Biochemist: The target is a 4'-phosphopantetheinyl transferase domain-containing protein from Eurybiavirus, possibly one domain of it: MPQVIFETKDWSTMVFLFTNIDEPNHNGKAMTRAALREFIARQPVDSCVEPINVHWNKSDTHTYCVVACSRERVGVDIEYMKKRPFEKISRRYFDPTEVTDDMEIFFDIWCQKEAYTKWKKEKIADNMRAVVTRPMIPLDNLPDNTVGYLCT

The starting minibinder has 68 residues: DDEEFDEAIDELVDIIMEEMPDEDDNSVTIRIIVGEDGNGRYYYFIFRLGDNIFVIIIIPKPPDKKKQ

The two are predicted to dock like this:
């Protein structure tokens, strides 16, 4: 069973973490399959009246992968933090109020924008400039040096 | 834990993954219908992926130990 790093009390949303994905023969389908299997198995099954929607969204970084599964639209992003020319990148791609040279602030903003964009299912590059206004759920229980956000 | 239910979920997920066009960002609508007759319980999986509708009928095997 994959590691669960987030779950709502009714299991309407769950996020699964996979590690060591840089090994030979990494299988992205196998990770998605395992997450879907565990998520679907926990859903209520006695309803003949209301179908259950299953949405999923995957993000990988470094040697880690998360799969978010939900009965509603979902977006997820994780980012392994590395030193970058943050001020140059944020000045070019972020809102002017978000320009920063701090690594943690940069990845916190970036990760939220990515998760939000995936949740919106809109075209991608133009959304990096807009400030995210939707409440975002920070993911805890990630490996060291990794930030993550869930958008529901 | 119901072994027949677990096997049904495994089969459902296998079919979803085989038919899914994009493993990273997708959705499916599933209706699970539990039926029963004199031979046992049935699980019907009706799901939609894109414009296609798939129906899977899974007939549960008898339990190893019967309780009355």
């Amino acid at each position: 069973m994959p590691q669960v790093i987030f779950e709502t009390k009714d299991w309407s949303t769950m996020v699964f973490l996979f590690t060591n994905i840089d090994e030979p023969n990494h299988n992205g389908k196998a990770m998605t399959r395992a997450a879907l299997r565990e998520f679907i198995a926990r859903q209520p099954v006695d309803s003949c009246v209301e179908p259950i929607n299953v949405h999923w969204n995957k993000s990988d970084t470094h040697t880690y992968c998360v799969v978010a599964c939900s009965r509603e639209r979902v977006g997820v992003d994780i980012e392994y933090m590395k030193k970058r020319p943050f001020e140059k990148i944020s000045r070019r791609y972020f809102d002017p109020t978000e320009v920063t040279d701090d690594m943690e602030i940069f990845f916190d903003i970036w990760c939220q924008k990515e998760a939000y964009t995936k949740w919106k299912k809109e075209k991608i590059a133009d959304n990096m400039r807009a400030v995210v206004t939707r409440p975002m759920i920070p993911l805890d229980n990630l490996p060291d040096n990794t930030v993550g956000y869930l958008c529901t | 834990d119901d072994e027949e239910f677990d096997e049904a979920i495994d089969e459902l997920v296998d079919i979803i993954m085989e038919e899914m066009p994009d493993e990273d960002d997708n959705s499916v609508t599933i209706r699970i219908i539990v039926g029963e007759d004199g031979n046992g319980r049935y699980y019907y999986f009706i799901f939609r992926l894109g414009d296609n509708i798939f129906v899977i009928i899974i007939i549960p095997k008898p339990p190893d130990k019967k309780k009355q």

How does it sit?

Structural biologist: Its first helix lies against the target helix bearing Arg33 and Arg37, while its first strand and the preceding loop pair with the target's backbone from Ile52 to Lys58. All structures and binding effects here are model predictions, not experimental findings. Substituted residues are always the binder's, and the partners they touch are the target's.

Biochemist: In the strand, aspartate 25 salt-bridges Lys121 and isoleucine 32 touches Val45. With aspartate 25 to glutamate and isoleucine 32 to methionine, does the design retain less affinity?

Structural biologist: No, it is predicted to hold more, and becomes the current lead. Glu25 loses the bridge, but Met32 reaches both Val45 and Asp46. Its longer reach may help, though neither substitution is isolated.

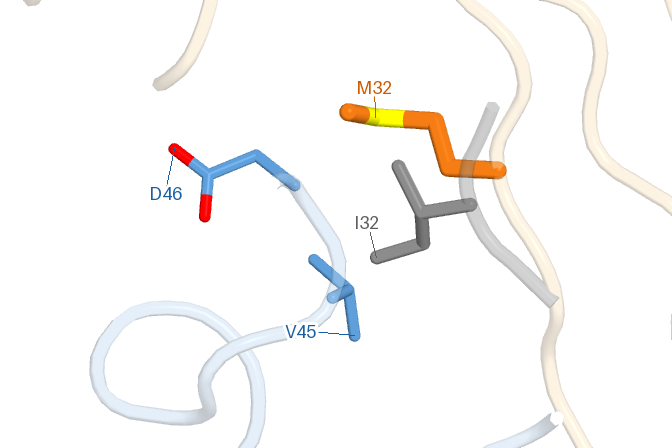
Isoleucine 32 to methionine near Val45 and Asp46, with the old side chain gray, the new orange and target residues blue. Here and below, any dashes link polar atoms that lie close in one sampled model; some don't hold up in repeat predictions, and the text doesn't count them.

Biochemist: In the helix, valine 13 rests against Arg33, Leu36 and Arg37, and aspartate 14 pairs with Arg33. Valine 13 to leucine with aspartate 14 to tryptophan: good idea or bad?

Structural biologist: Bad; predicted binding drops sharply, and no reliable placement emerges. Crowding or the lost charge pair could be responsible.

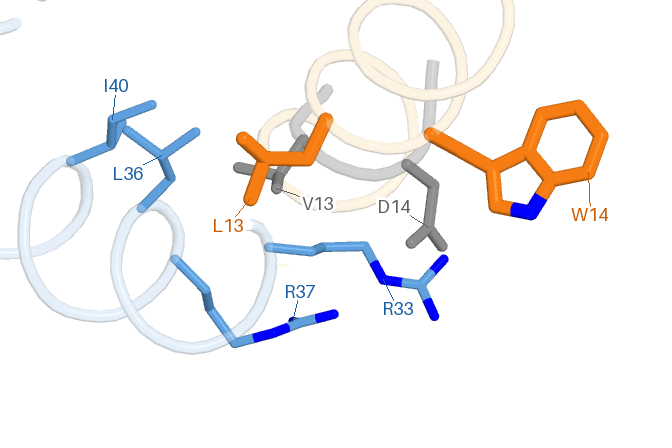
Valine 13 to leucine and aspartate 14 to tryptophan, with target Arg33, Leu36 and Arg37.

Biochemist: Helix Met17 lies across Lys29, Thr32 and Arg33, and Met32 meets Val45 and Asp46. Does methionine 17 to glutamine with methionine 32 to isoleucine improve or worsen binding?

Structural biologist: It greatly worsens predicted binding, leaving the pose uncertain. The starting design docked with Ile32, so that reversal alone seems an insufficient explanation.

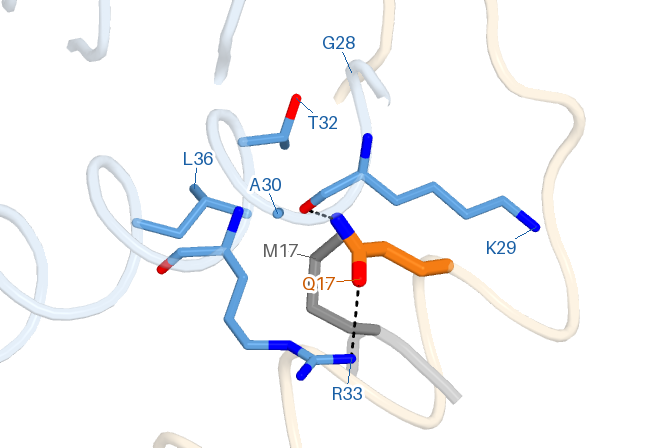
Methionine 17 to glutamine, with target Lys29, Thr32 and Arg33.

Biochemist: Loop Glu23 now lacks a steady partner, while Asn26 touches Trp56 and bonds to its backbone. Do glutamate 23 to proline and asparagine 26 to glycine undermine the current lead?

Structural biologist: No, they build on its predicted binding, and both stay. Pro23 meets Lys29 and makes backbone hydrogen bonds to Thr32 and Trp56. Gly26 keeps its backbone bond, and binder Asp24 regains its starting bonds to Lys58. Proline may steady the loop.

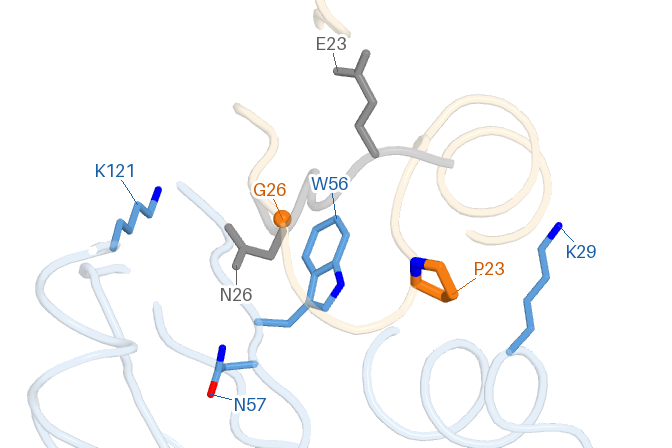
Glutamate 23 to proline and asparagine 26 to glycine, with target Lys29 and Trp56.

Biochemist: Glu25 now hydrogen-bonds Asn57, and strand Val28 pairs with Val54. Do glutamate 25 to arginine and valine 28 to proline give tighter binding?

Structural biologist: No, far weaker in the prediction, without a dependable pose. Proline lacks the amide hydrogen used in strand pairing, making it the likelier cause.

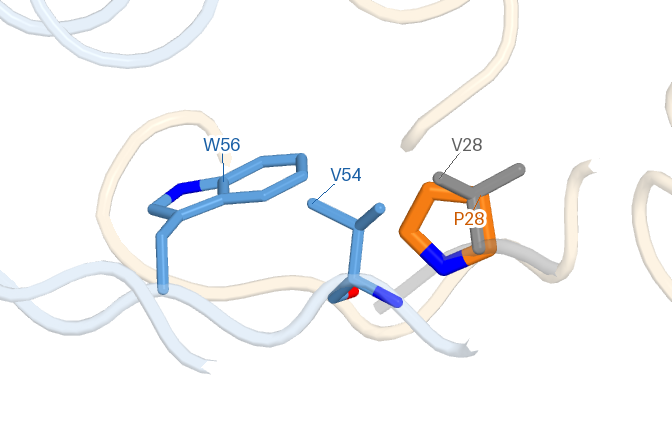
Valine 28 to proline, with target Val54 and Trp56.

Biochemist: Helix Asp10 bridges Arg33 and Arg37, and Met17 still spans Lys29 to Arg33. Do aspartate 10 to glutamate and methionine 17 to serine cost affinity?

Structural biologist: No, predicted affinity is about the same, so the lead stands. Glu10 keeps both bridges and Ser17 makes a backbone hydrogen bond to Lys29. Binder Met20 now touches Lys29 and Thr32, perhaps compensating for the smaller serine.

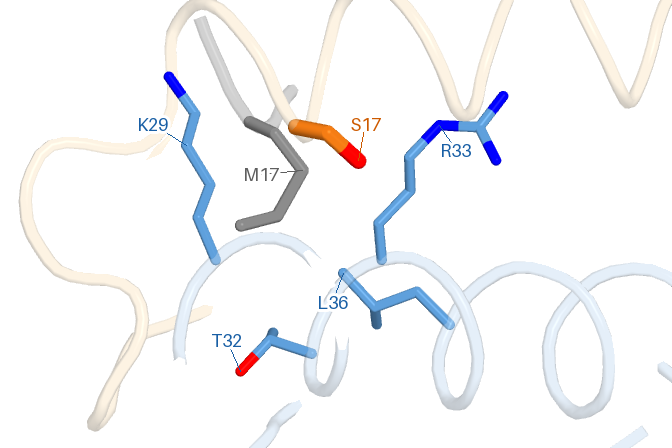
Methionine 17 to serine, with target Lys29, Thr32 and Arg33.

Biochemist: Gly26 holds Trp56 by backbone alone. Is glycine 26 to asparagine a good idea alongside methionine 17 to glutamine, at that same Lys29 patch?

Structural biologist: Neither good nor bad; modelled binding holds steady, and we keep the lead. Gln17 bonds to Lys29's backbone and Asn26 touches Trp56. Glutamine is tolerated here, so its earlier setback probably depended on the surrounding sequence.

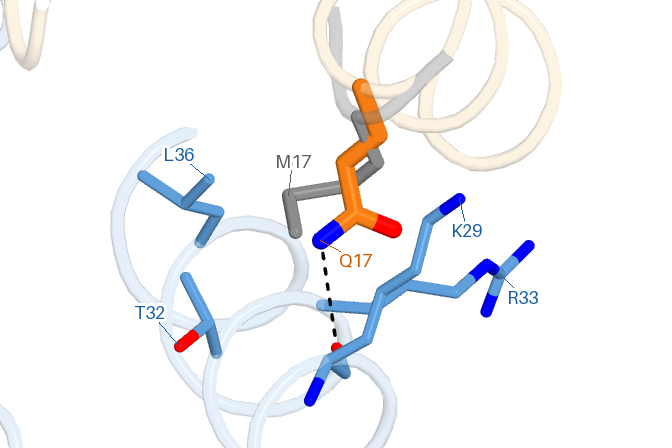
Methionine 17 to glutamine beside target Lys29, Thr32 and Arg33.

Biochemist: Helix Glu18 grazes Lys29, and strand Ile33 has no regular partner. Does glutamate 18 to histidine with isoleucine 33 to leucine help or hurt?

Structural biologist: Neither; it looks neutral in the model and is set aside. Neither new residue engages the target, which probably explains it.

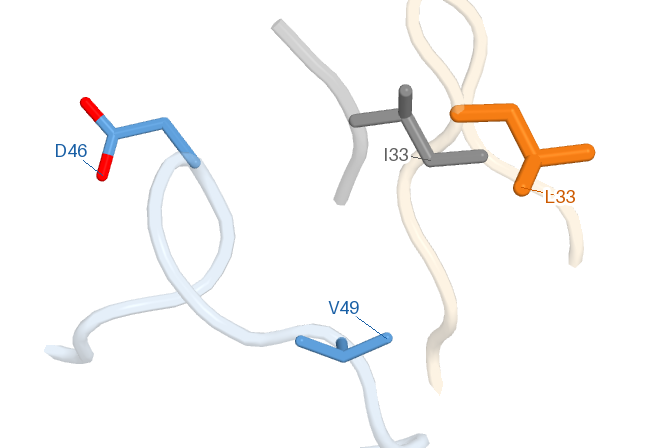
Isoleucine 33 to leucine, with target Asp46 and Val49.

Biochemist: Terminal Asp1 makes no lasting contact, and strand Ser27 touches His55. Do aspartate 1 to methionine and serine 27 to valine undermine binding?

Structural biologist: No, predicted binding improves, giving a new lead. Met1 stays free and Val27 still touches His55. The contacts don't explain the gain, though valine's preference for strands could contribute.

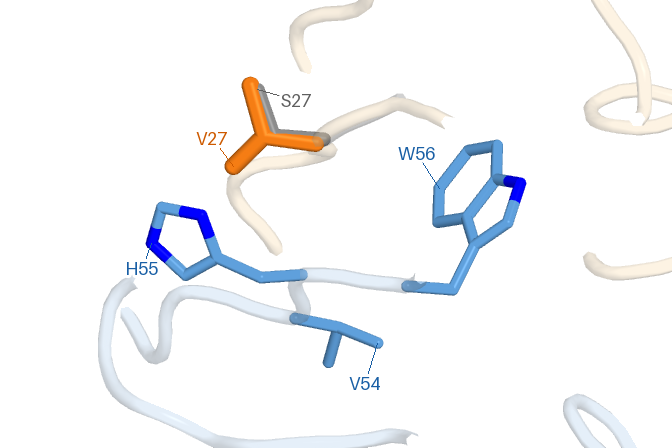
Serine 27 to valine, with target Val54, His55 and Trp56.

Biochemist: Helix Ile9 nestles against Arg37, Ile40 and Ala41, and Gly26 pairs with Trp56. Do isoleucine 9 to methionine and glycine 26 to isoleucine tighten binding?

Structural biologist: No, it is predicted to be much weaker, with no trustworthy pose. Methionine may fit that patch poorly, or branched isoleucine may strain the strand's entrance.

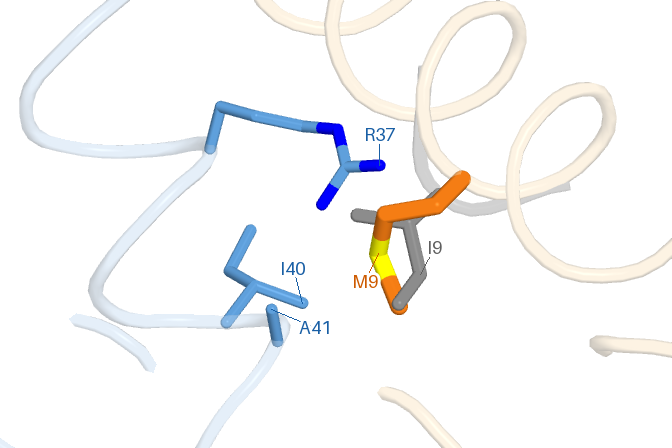
Isoleucine 9 to methionine, with target Arg37, Ile40 and Ala41.

Biochemist: Asp10 bridges both arginines, while Val28 pairs with Val54 and touches Trp56. Do aspartate 10 to tryptophan and valine 28 to threonine leave less affinity?

Structural biologist: Yes, far less is predicted, and the binder docks differently. Trp10 spreads over Arg33, Leu36, Arg37 and Ile40, while Thr28 loses contact. Bulk at 10 or polarity at 28 could drive the shift.

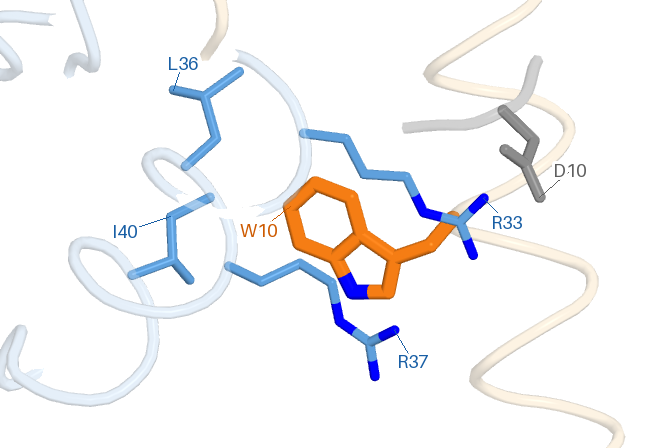
Aspartate 10 to tryptophan, the old binder overlaid on the new pose, with target Arg33, Leu36, Arg37 and Ile40.

Biochemist: Asp10 still holds those arginines, and Met17 covers Lys29, Thr32 and Arg33. Aspartate 10 to lysine with methionine 17 to threonine: good idea or bad?

Structural biologist: Good; predicted affinity rises, and this becomes the current lead. Thr17 hydrogen-bonds Arg33, binder Asp14 picks up Arg37, and binder Met20 reaches Thr32. These gains may outweigh Lys10 lying against the like-charged Arg37.

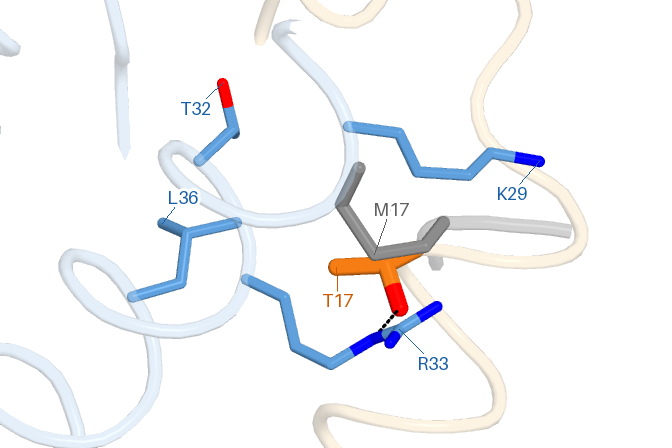
Methionine 17 to threonine, with target Lys29, Thr32 and Arg33.

Biochemist: Thr17 bonds to Arg33, while strand Ile30 touches Ile40 and pairs with Ile52. Does threonine 17 to methionine with isoleucine 30 to valine improve or worsen things?

Structural biologist: It worsens modelled binding greatly. Met17 trades the hydrogen bond for wider packing, and Val30 keeps its pairing but no longer reaches Ile40. Earlier leads carried Met17, so I suspect the shortened side chain at 30.

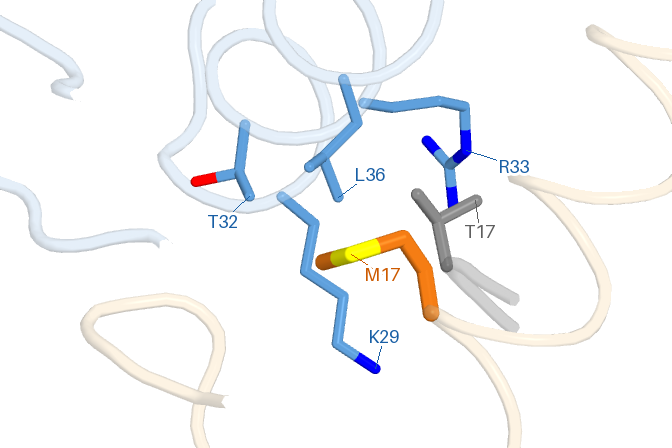
Threonine 17 to methionine, with target Lys29, Thr32 and Arg33.

Biochemist: Met1 is free, and Gly26 has its backbone bond to Trp56. Do methionine 1 to isoleucine and glycine 26 to tyrosine undermine the lead?

Structural biologist: Yes, severely, the model predicts. Ile1 touches nothing. Tyr26 leans on Trp56, but binder Asp22 loses its bond there and Pro23 leaves Lys29, suggesting that bulk disturbs the loop.

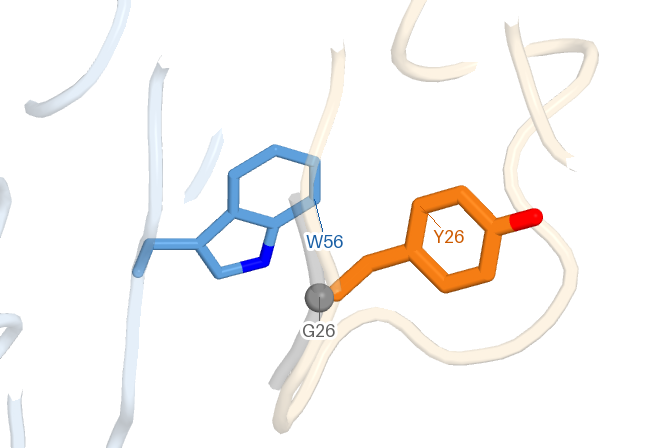
Glycine 26 to tyrosine, with target Trp56.

Biochemist: Thr17 holds Arg33, and loop Met20 touches Lys29, Thr32 and Trp56. With threonine 17 to methionine and methionine 20 to valine, is binding tighter?

Structural biologist: No, about as tight in the prediction, so the lead stays. Val20 keeps only Trp56, while Met17 covers Lys29 and Thr32. The positions seem to share that patch, which adds to my suspicion of Val30 earlier.

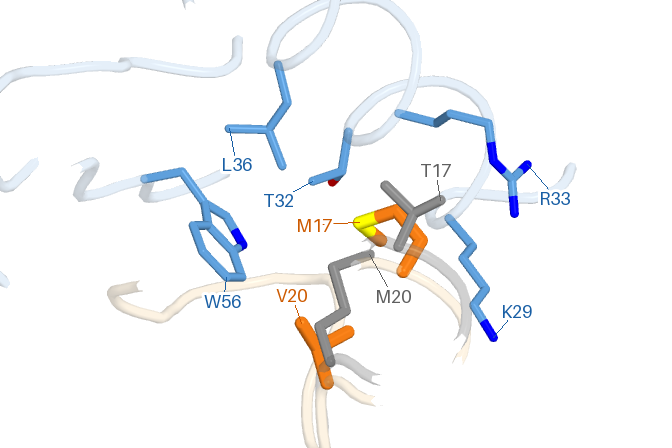
Threonine 17 to methionine and methionine 20 to valine, with target Lys29, Thr32, Arg33 and Trp56.

Biochemist: Glu18 brushes Lys29, and loop Asp24 holds Lys58 by backbone and salt bridge. Do glutamate 18 to aspartate and aspartate 24 to asparagine reduce affinity?

Structural biologist: No, predicted affinity is much the same, and neither is kept. Asp18 stays peripheral. Asn24 retains the backbone bond and hydrogen-bonds Lys58, so the charge appears dispensable.

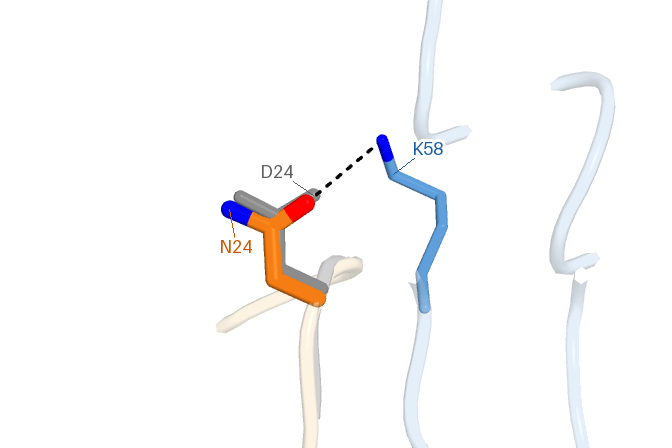
Aspartate 24 to asparagine, with target Lys58.

Biochemist: On the second strand, Phe45 has no steady target contact and Leu49 skims Trp56. Phenylalanine 45 to glutamine with leucine 49 to phenylalanine: good idea or bad?

Structural biologist: Bad; predicted binding falls steeply. Phe49 meets Trp56, Gln45 stays off the target, and binder Val13 loses Arg33. The contacts explain little; the binder's own core may be disturbed.

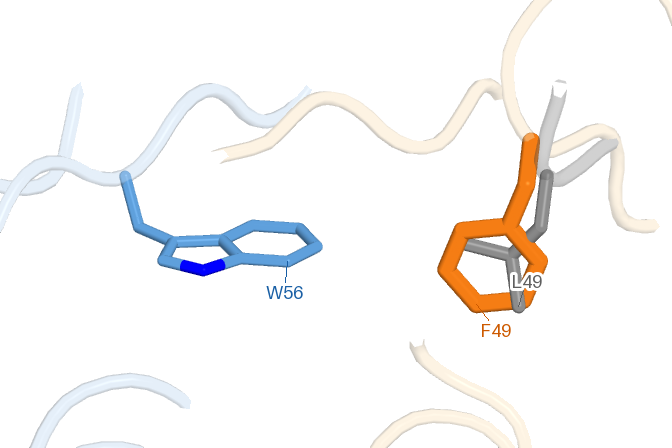
Leucine 49 to phenylalanine, with target Trp56.

Biochemist: Which design is best overall?

Structural biologist: The lead that introduced Lys10 and Thr17. It also carries Met1, Pro23, Glu25, Gly26, Val27 and Met32, and is predicted to bind far better than the start, with a confident interface: MDEEFDEAIKELVDIITEEMPDPDEGVVTIRMIVGEDGNGRYYYFIFRLGDNIFVIIIIPKPPDKKKQ

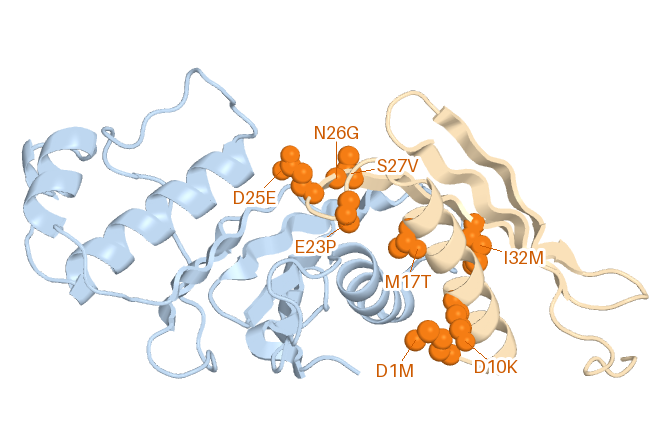
The final complex, target pale blue and binder pale orange, with side chains differing from the start as orange spheres.

Biochemist: What does this target want from a binder?

Structural biologist: The predictions favor backbone pairing from binder positions 24, 26, 28 and 30 to target Lys58, Trp56, Val54 and Ile52. They favor hydrophobic Phe5, Ile9, Val13, Val28, Ile30 and Met32 along the surface formed by target Leu36, Ile40, Val45 and Val54. An acid at 14 suits the target's arginines, Pro23 suits the loop, and 24 takes aspartate or asparagine. Position 17 accepts several side chains, with threonine and Met20 in the best design.

Since substitutions came in pairs, the cautions are inferences. The predictions argue against tryptophan at 10 or 14, proline or threonine at 28, anything bulkier than asparagine at 26, shortening Ile30, and changing Phe45 and Leu49 together.